The binder covered a largely acidic face of a DUF2513 domain-containing protein from Vibrionaceae, where glutamate-bearing helices and their connecting loops lie beside a short, tyrosine-rich strand.

Target sequence: MRNDYDYMKKILGVFLEHPLPTINWGEFVELKDFDEHKFVHHMEILIDKGLVCSIWPDSSLNFSRRHDSYTYPGSPIRLTADGHDFASELDRSETLKVITGRFKEEGLSVVIDVAKKLARSRIEKELEQLV

Starting nanobody (VHH) sequence: QVQLQESGGGLVQPGGSLRLSCAASGTDISLRSMGWYRQAPGKERELVASITSRGKTNYAESVEGRFTISRDNVKNTLYLQMNSLKPEDTAMYYCRDFNINSWGQGTQVTVSS

Folding the sequences together gives this model.
């Protein structure tokens, strides 16, 4: 399954809009036309890159496939610091436009680096205006 | 022990209505993210309606405007009101508690002309 960065933004948006920093797996059923295969694919990538983690120490976040559904891990989850930074940048329309337009075929590590560079460039421009 | 028991399925003509019930025991559904899935023969289960622990609802495009998910916290029961039923709605319907990965046994809905 190919990465869908618009969909990844929607997943990350559930964390950003939730009133608590820690959420349960059931919160993601609010996603429109919820497809467990698509959800698990993108969530596993976010976990593998250290953007999402368990709130329980040393707890692995493994999904088990059953019959026609997934069994979710027992631990609640949160965004890591890197996850918050990435989610905040991906939530910007200009960042998402650059990624989907010019970097859609790149691996997620490259896409994260692009988002970080776009964030640094924006901050440097803002700092120039204060001086 | 959490148990979920579906009821309210049956045979209905196109354009008809049914209300499915999912009685829960061993859990308080008012604090849970719950959903209704359906499975037609030879197909995977699909989520048709969901309600989060905070009461936010979501629907599959194929049922939006026709189905309504709700819960009665006093009866500890989840509902699916199904209106304007179509032959493609024919399936076994299951309720699910997402917080503990629990499923009901299912209730059959058959819509035939």
């Amino acid at each position: 399954m190919r990465n869908d960065y618009d969909y990844m933004k929607k997943i990350l948006g559930v964390f950003l809009e939730h009133p608590l920093p820690t959420i349960n797996w059931g919160e993601f059923v609010e996603l429109k036309d919820f497809d467990e295969h698509k959800f698990v694919h993108h969530m596993e990538i976010l976990i593998d890159k250290g953007l999402v983690c368990s709130i329980w120490p040393d707890s692995s976040l493994n999904f088990s496939r059953r019959h026609d559904s997934y069994t979710y891990p027992g631990s609640p989850i949160r965004l890591t610091a890197d996850g918050h930074d990435f989610a905040s940048e991906l939530d910007r329309s200009e960042t998402l436009k650059v990624i989907t337009g010019r970097f859609k075929e790149e691996g997620l590590s490259v896409v994260i680096d692009v988002a970080k560079k776009l964030a640094r460039s924006r901050i440097e421009k803002e700092l120039e205006q204060l001086v | 022990q959490v148990q979920l028991q579906e009821s309210g399925g049956g045979l209905v003509q196109p354009g008809g209505s049914l209300r499915l019930s999912c009685a829960a025991s061993g859990t308080d559904i008012s604090l849970r993210s719950m959903g209704w899935y359906r499975q037609a023969p030879g197909k995977e289960r699909e989520l048709v309606a969901s309600i989060t622990s905070r009461g936010k609802t979501n629907y599959a495009e194929s049922v939006e405007g026709r189905f309504t998910i709700s819960r009665d916290n006093v009866k500890n029961t989840l509902y699916l009101q199904m209106n304007s039923l179509k032959p493609e709605d024919t399936a076994m319907y299951y309720c699910r508690d997402f917080n503990i990965n629990s499923w009901g046994q299912g209730t059959q809905v058959t819509v035939s002309s």

Residues are numbered sequentially along each chain, not by an antibody scheme. The nanobody's CDR1 and CDR2 met the target around Gly26 to Leu31, CDR3 reached the target's Tyr70 to Tyr72, and the framework lay against its Phe34, His37 and Asp68. All complexes were computed models, so every binding outcome is a prediction rather than a measurement. Each variant was made from, and compared with, the best design so far, called the template.

## Variant 1: position 99

The CDR3 edit p.Asn99Asp greatly increased predicted affinity and entered the template. Asparagine had only grazed target Asn24, and aspartate grazed Asn24 and Gly26, which explains little. The gain may have come through the framework, where binder Glu44 formed a salt bridge with target Arg65, and binder Arg45 moved its packing from target Asp68 to His67, hydrogen-bonding to the histidine's backbone.

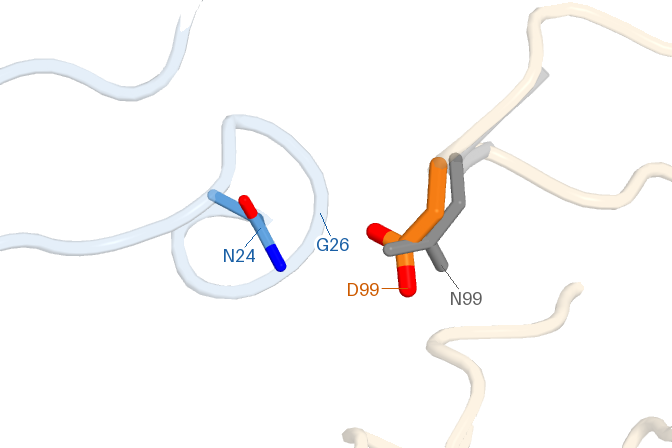
The p.Asn99Asp edit near target Asn24 and Gly26, with the old side chain gray, the new one orange and target residues blue. Throughout, dashed lines are the polar contacts of just the one model drawn; a bond that most other predictions lack is treated as absent in the text.

## Variant 2: positions 56 and 101

Editing CDR2 and CDR3 with p.Lys56Arg/p.Asn101Gln gave a poorer predicted binder. Arginine lost the lysine's salt bridge to target Glu30. Glutamine kept the asparagine's hydrogen bond to the backbone of target Tyr72 and added one to that of Pro73. The lost bridge is a plausible cause, but neither edit was isolated.

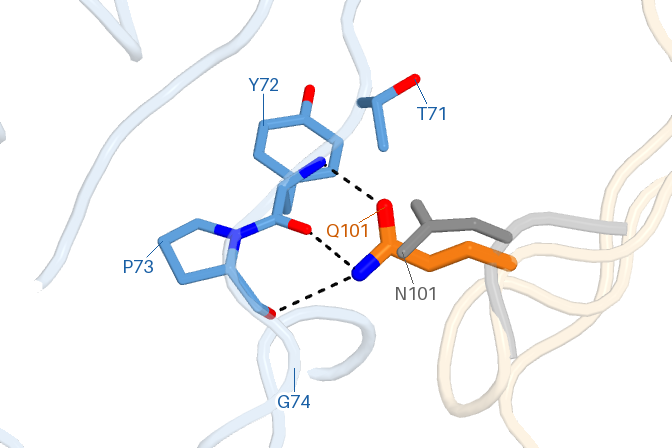
The p.Asn101Gln edit beside target Thr71 to Gly74.

## Variant 3: position 58

With p.Asn58Tyr in CDR2, the modelled interface deteriorated sharply. Asparagine had hydrogen-bonded to the backbone of target Val29, Glu30 and Leu31, whereas tyrosine merely rested on Glu30. A compact amide probably fits this exposed main chain in a way a bulky ring cannot.

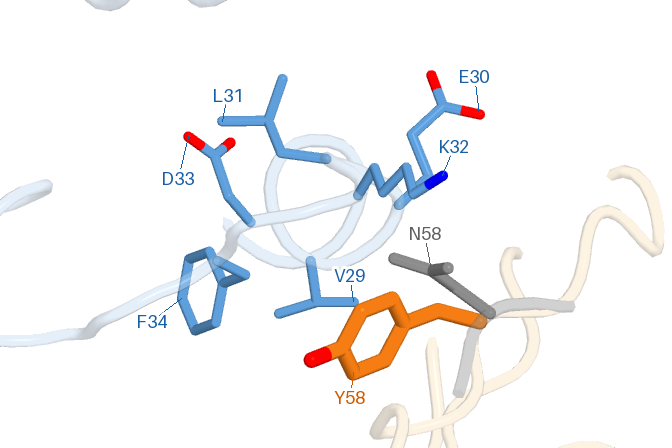
The p.Asn58Tyr edit against target Val29 to Phe34.

## Variant 4: positions 33 and 56

The pair p.Ser33Ala/p.Lys56Arg was computed to be unfavorable. In CDR1, alanine still lay against target Gly26 but lacked the hydroxyl that had bonded to its backbone. Arginine again gave up the salt bridge to target Glu30, so either loss could have mattered.

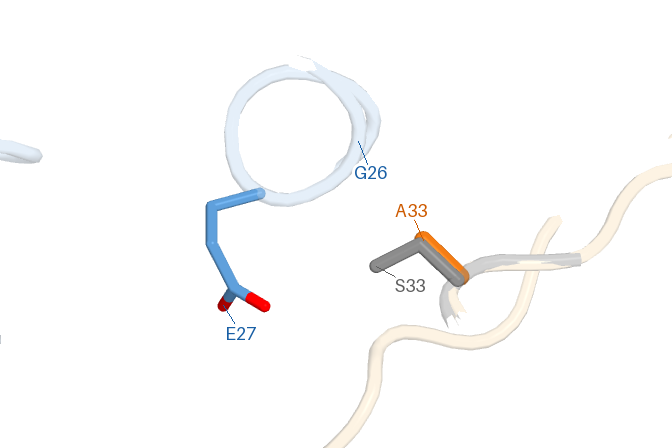
The p.Ser33Ala edit near target Gly26 and Glu27.

## Variant 5: positions 56 and 101

Combining p.Lys56Arg/p.Asn101Tyr was predicted to impair binding severely. The original residues had engaged target Glu30, Thr71 and Tyr72, but this variant could not be placed reliably, leaving its contacts and each edit's share unknown.

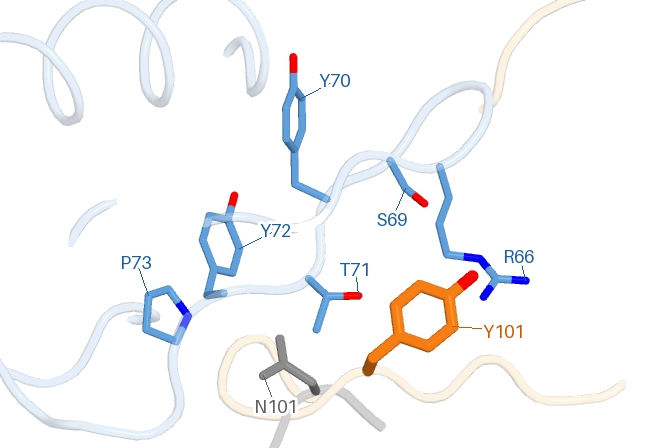
The p.Asn101Tyr edit with target Arg66 and Ser69 to Pro73.

## Variant 6: position 53

Predicted affinity decreased with p.Ser53Gly in CDR2. Serine had hydrogen-bonded to target Glu27, while glycine made no lasting contact, suggesting that the hydroxyl was a useful partner for the carboxylate.

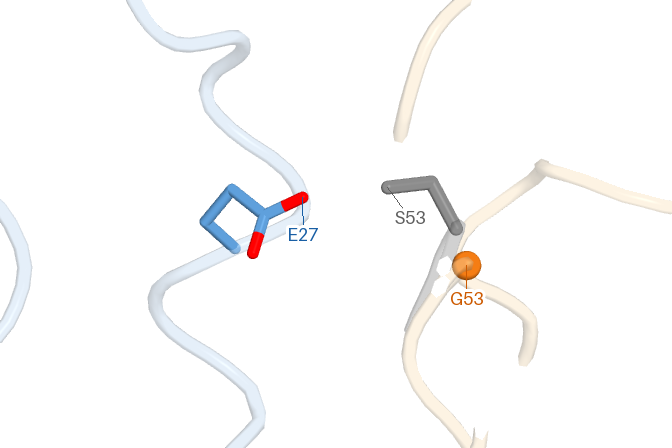
The p.Ser53Gly edit beside target Glu27.

## Variant 7: position 50

Also in CDR2, p.Ser50Gly gave a far better predicted binder, which became the template. Serine had pressed against target Val29 and bonded to its backbone, and glycine hardly reached it. Binder Asn58 also lost its bond to target Glu30. In exchange, binder Arg45 gained a backbone-to-backbone hydrogen bond with target Asp68, and binder Thr52 met target Glu27. Removing the side chain may have let the surrounding surfaces settle together.

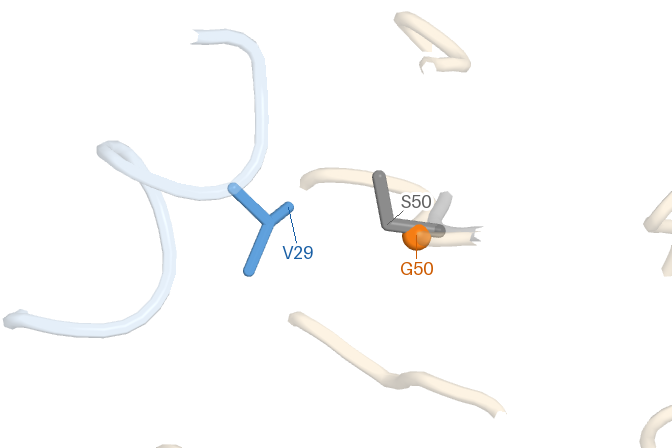
The p.Ser50Gly edit facing target Val29.

## Variant 8: positions 58 and 96

The edits p.Asn58Lys/p.Arg96Trp were computed to be highly unfavorable, and no dependable binding arrangement emerged. Besides the backbone-binding amide at binder position 58, they removed a CDR3 arginine that had formed a salt bridge with target Glu36, bonded to Ser69 and the Tyr70 backbone, and leaned on Tyr72. Either change might have been enough.

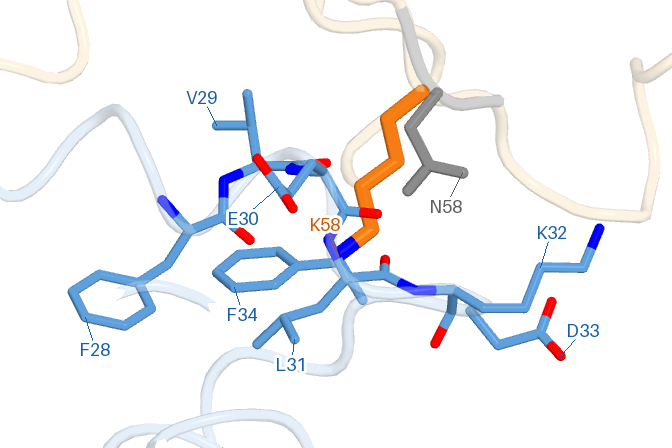
The p.Asn58Lys edit, overlaid on the template's pose, with target Phe28 to Phe34.

## Variant 9: position 52

Predicted affinity fell steeply with p.Thr52Lys in CDR2. Threonine had packed against target Glu27 and Glu30, and lysine formed salt bridges with both, so the local contacts do not explain the result. The longer side chain may have disturbed the wider fit, since binder Glu44 lost its packing on target Asp68, and binder Arg96 its bond to target Ser69.

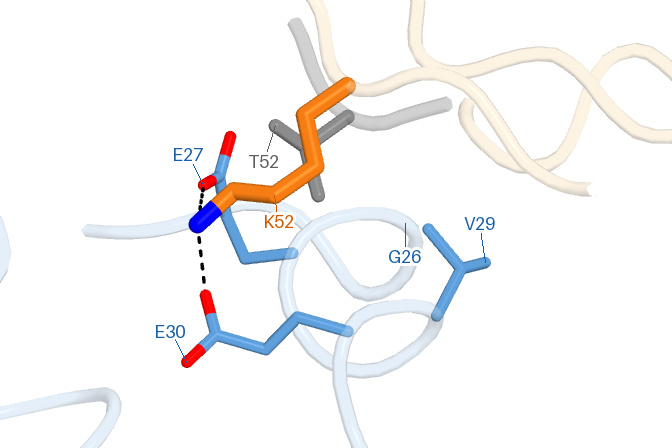
The p.Thr52Lys edit among target Gly26, Glu27, Val29 and Glu30.

## Variant 10: position 50

The edit p.Gly50Pro was predicted to impair binding. Proline restored packing against target Val29, while binder Asn58 traded its backbone bond with that valine for one with target Glu30. Both serine and proline thus touched the valine more than glycine did yet fared worse, suggesting that free space mattered here.

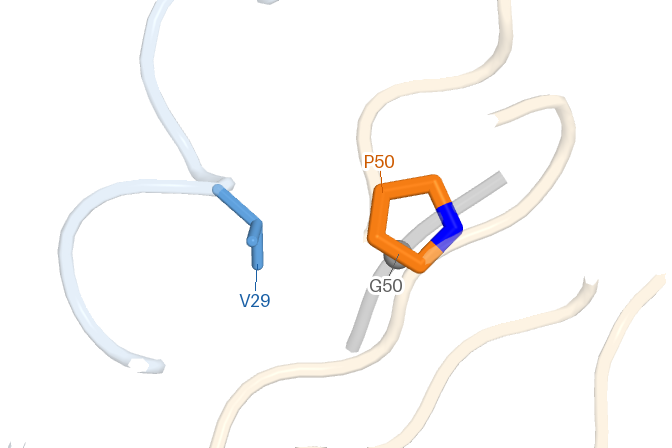
The p.Gly50Pro edit facing target Val29.

## Variant 11: position 101

A much poorer predicted binder resulted from p.Asn101Val. Valine preserved the packing on target Thr71 but lost the hydrogen bond to the Tyr72 backbone, and binder Tyr37 lost its hold on target Glu36. Hydrophobic contact alone apparently could not replace the amide.

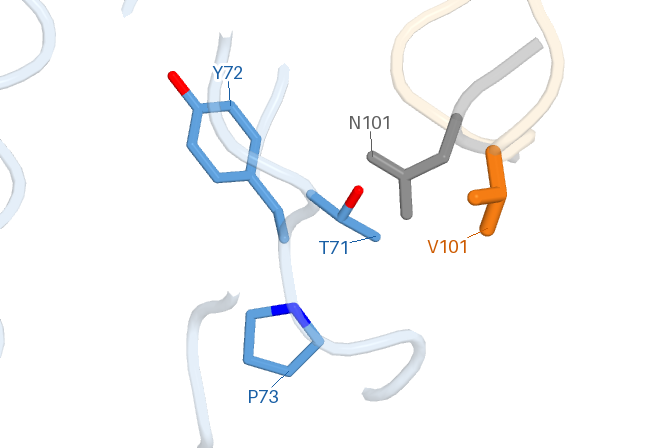
The p.Asn101Val edit beside target Thr71, Tyr72 and Pro73.

## Variant 12: positions 53 and 96

The modelled interface deteriorated badly with p.Ser53Glu/p.Arg96Tyr, leaving no trustworthy placement. An acid replaced the serine that had bonded to target Glu27, and target Glu36 lost its arginine partner. Both changes plausibly clash with the needs of an acidic surface, though their effects could not be separated.

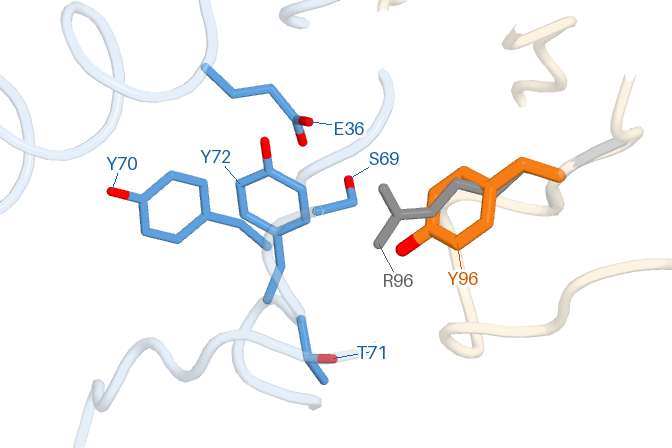
The p.Arg96Tyr edit, overlaid on the template's pose, with target Glu36 and Ser69 to Tyr72.

## Variant 13: position 30

In CDR1, p.Ser30Arg left predicted affinity essentially unchanged and was not kept. Neither residue contacted the target consistently, so the added charge presumably had no partner.

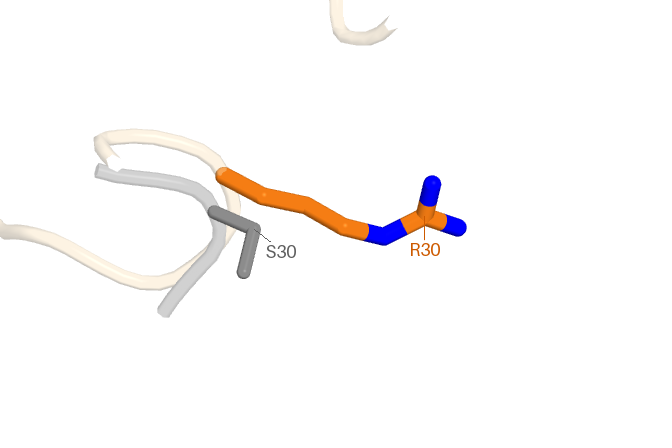
The p.Ser30Arg edit, with no target residue close enough to draw.

## Variant 14: positions 33 and 101

Together, p.Ser33Tyr/p.Asn101Tyr were computed to be strongly unfavorable, and the modelled pose was too uncertain to read. Serine had hydrogen-bonded to target Gly26 and Glu27, and asparagine to target Tyr72. One or both rings may have been too large for these close approaches.

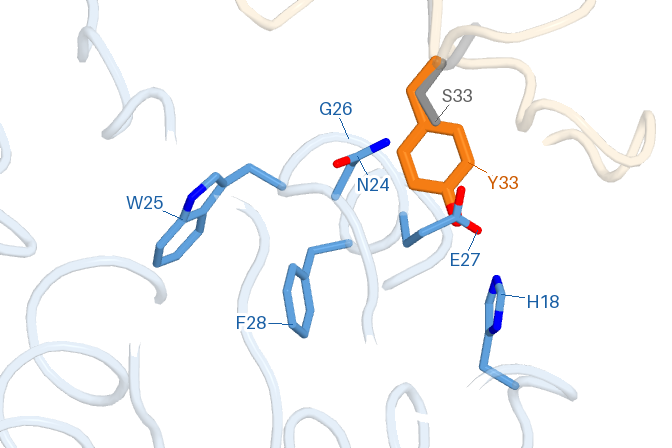
The p.Ser33Tyr edit, overlaid on the template's pose, with target His18 and Asn24 to Phe28.

## Variant 15: position 32

The CDR1 edit p.Arg32Gln was predicted to be about neutral, and the template stood. Neither side chain held a steady contact with the target, and shifts elsewhere brought no clear net change.

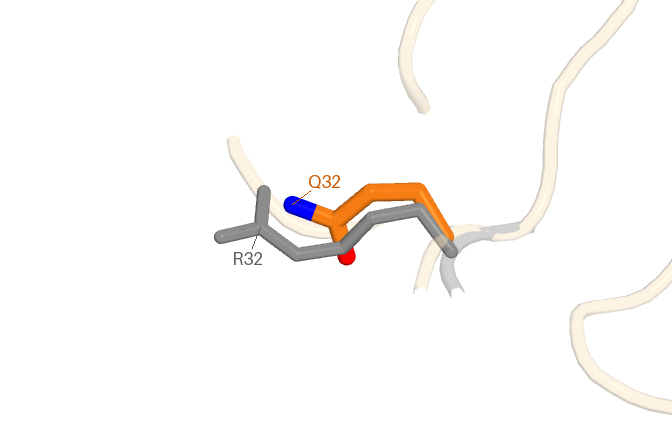
The p.Arg32Gln edit, with no target residue near enough to show.

## Variant 16: positions 32 and 98

With p.Arg32Gln/p.Phe98Ile the modelled interface improved, and both edits were kept. Glutamine remained off the target, while isoleucine in CDR3 covered target Gly26, Val29 and Tyr72, as phenylalanine had. Binder Asp99 gained a bond to the target's Gly26 backbone, as it also had with p.Arg32Gln alone, and binder Tyr37 lost contact with target Glu36. Because the glutamine was neutral by itself, isoleucine probably supplied the gain, perhaps through a better shape fit.

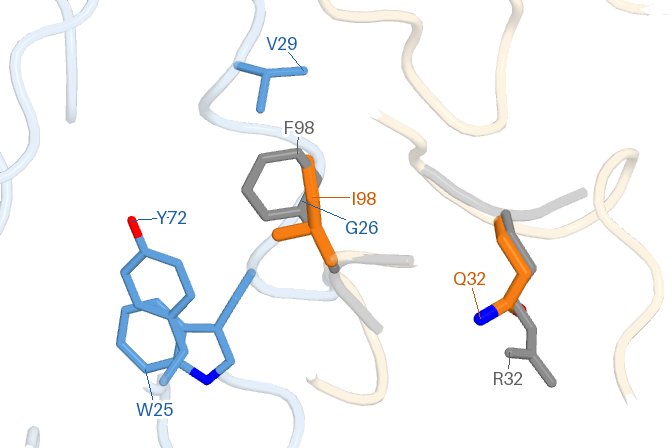
The p.Arg32Gln/p.Phe98Ile edits with target Trp25, Gly26, Val29 and Tyr72.

The best design overall carried p.Arg32Gln/p.Ser50Gly/p.Phe98Ile/p.Asn99Asp and was a far better predicted binder than the starting nanobody.

Final sequence: QVQLQESGGGLVQPGGSLRLSCAASGTDISLQSMGWYRQAPGKERELVAGITSRGKTNYAESVEGRFTISRDNVKNTLYLQMNSLKPEDTAMYYCRDIDINSWGQGTQVTVSS

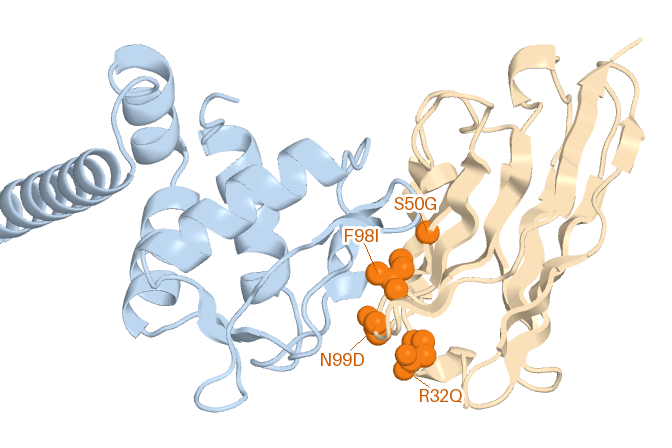
The final complex, with the target pale blue, the binder pale orange and side chains that differ from the start as orange spheres.

Against this target, the predictions favor compact polar side chains where the binder meets exposed backbone: Asn58 at target Val29 and Leu31, Asn101 at target Tyr72 and, less certainly, Ser33 at target Gly26. Near target Glu27 they favor the binder's small Thr52 and Ser53. Binder Arg54, Lys56 and Arg96 paired with the target's glutamates and appear worth keeping, although none was edited alone. The models also prefer glycine at binder position 50, aspartate at 99 and probably a branched aliphatic residue at 98, with framework Glu44 and Arg45 engaging target Arg65, His67 and Asp68.

The predictions argue against bulky or purely hydrophobic replacements for the backbone-binding amides, and against filling position 50. Nor did they reward simply adding positive charge opposite this acidic face: it made no clear difference at binder position 30 and was strongly unfavorable at 52, despite new salt bridges.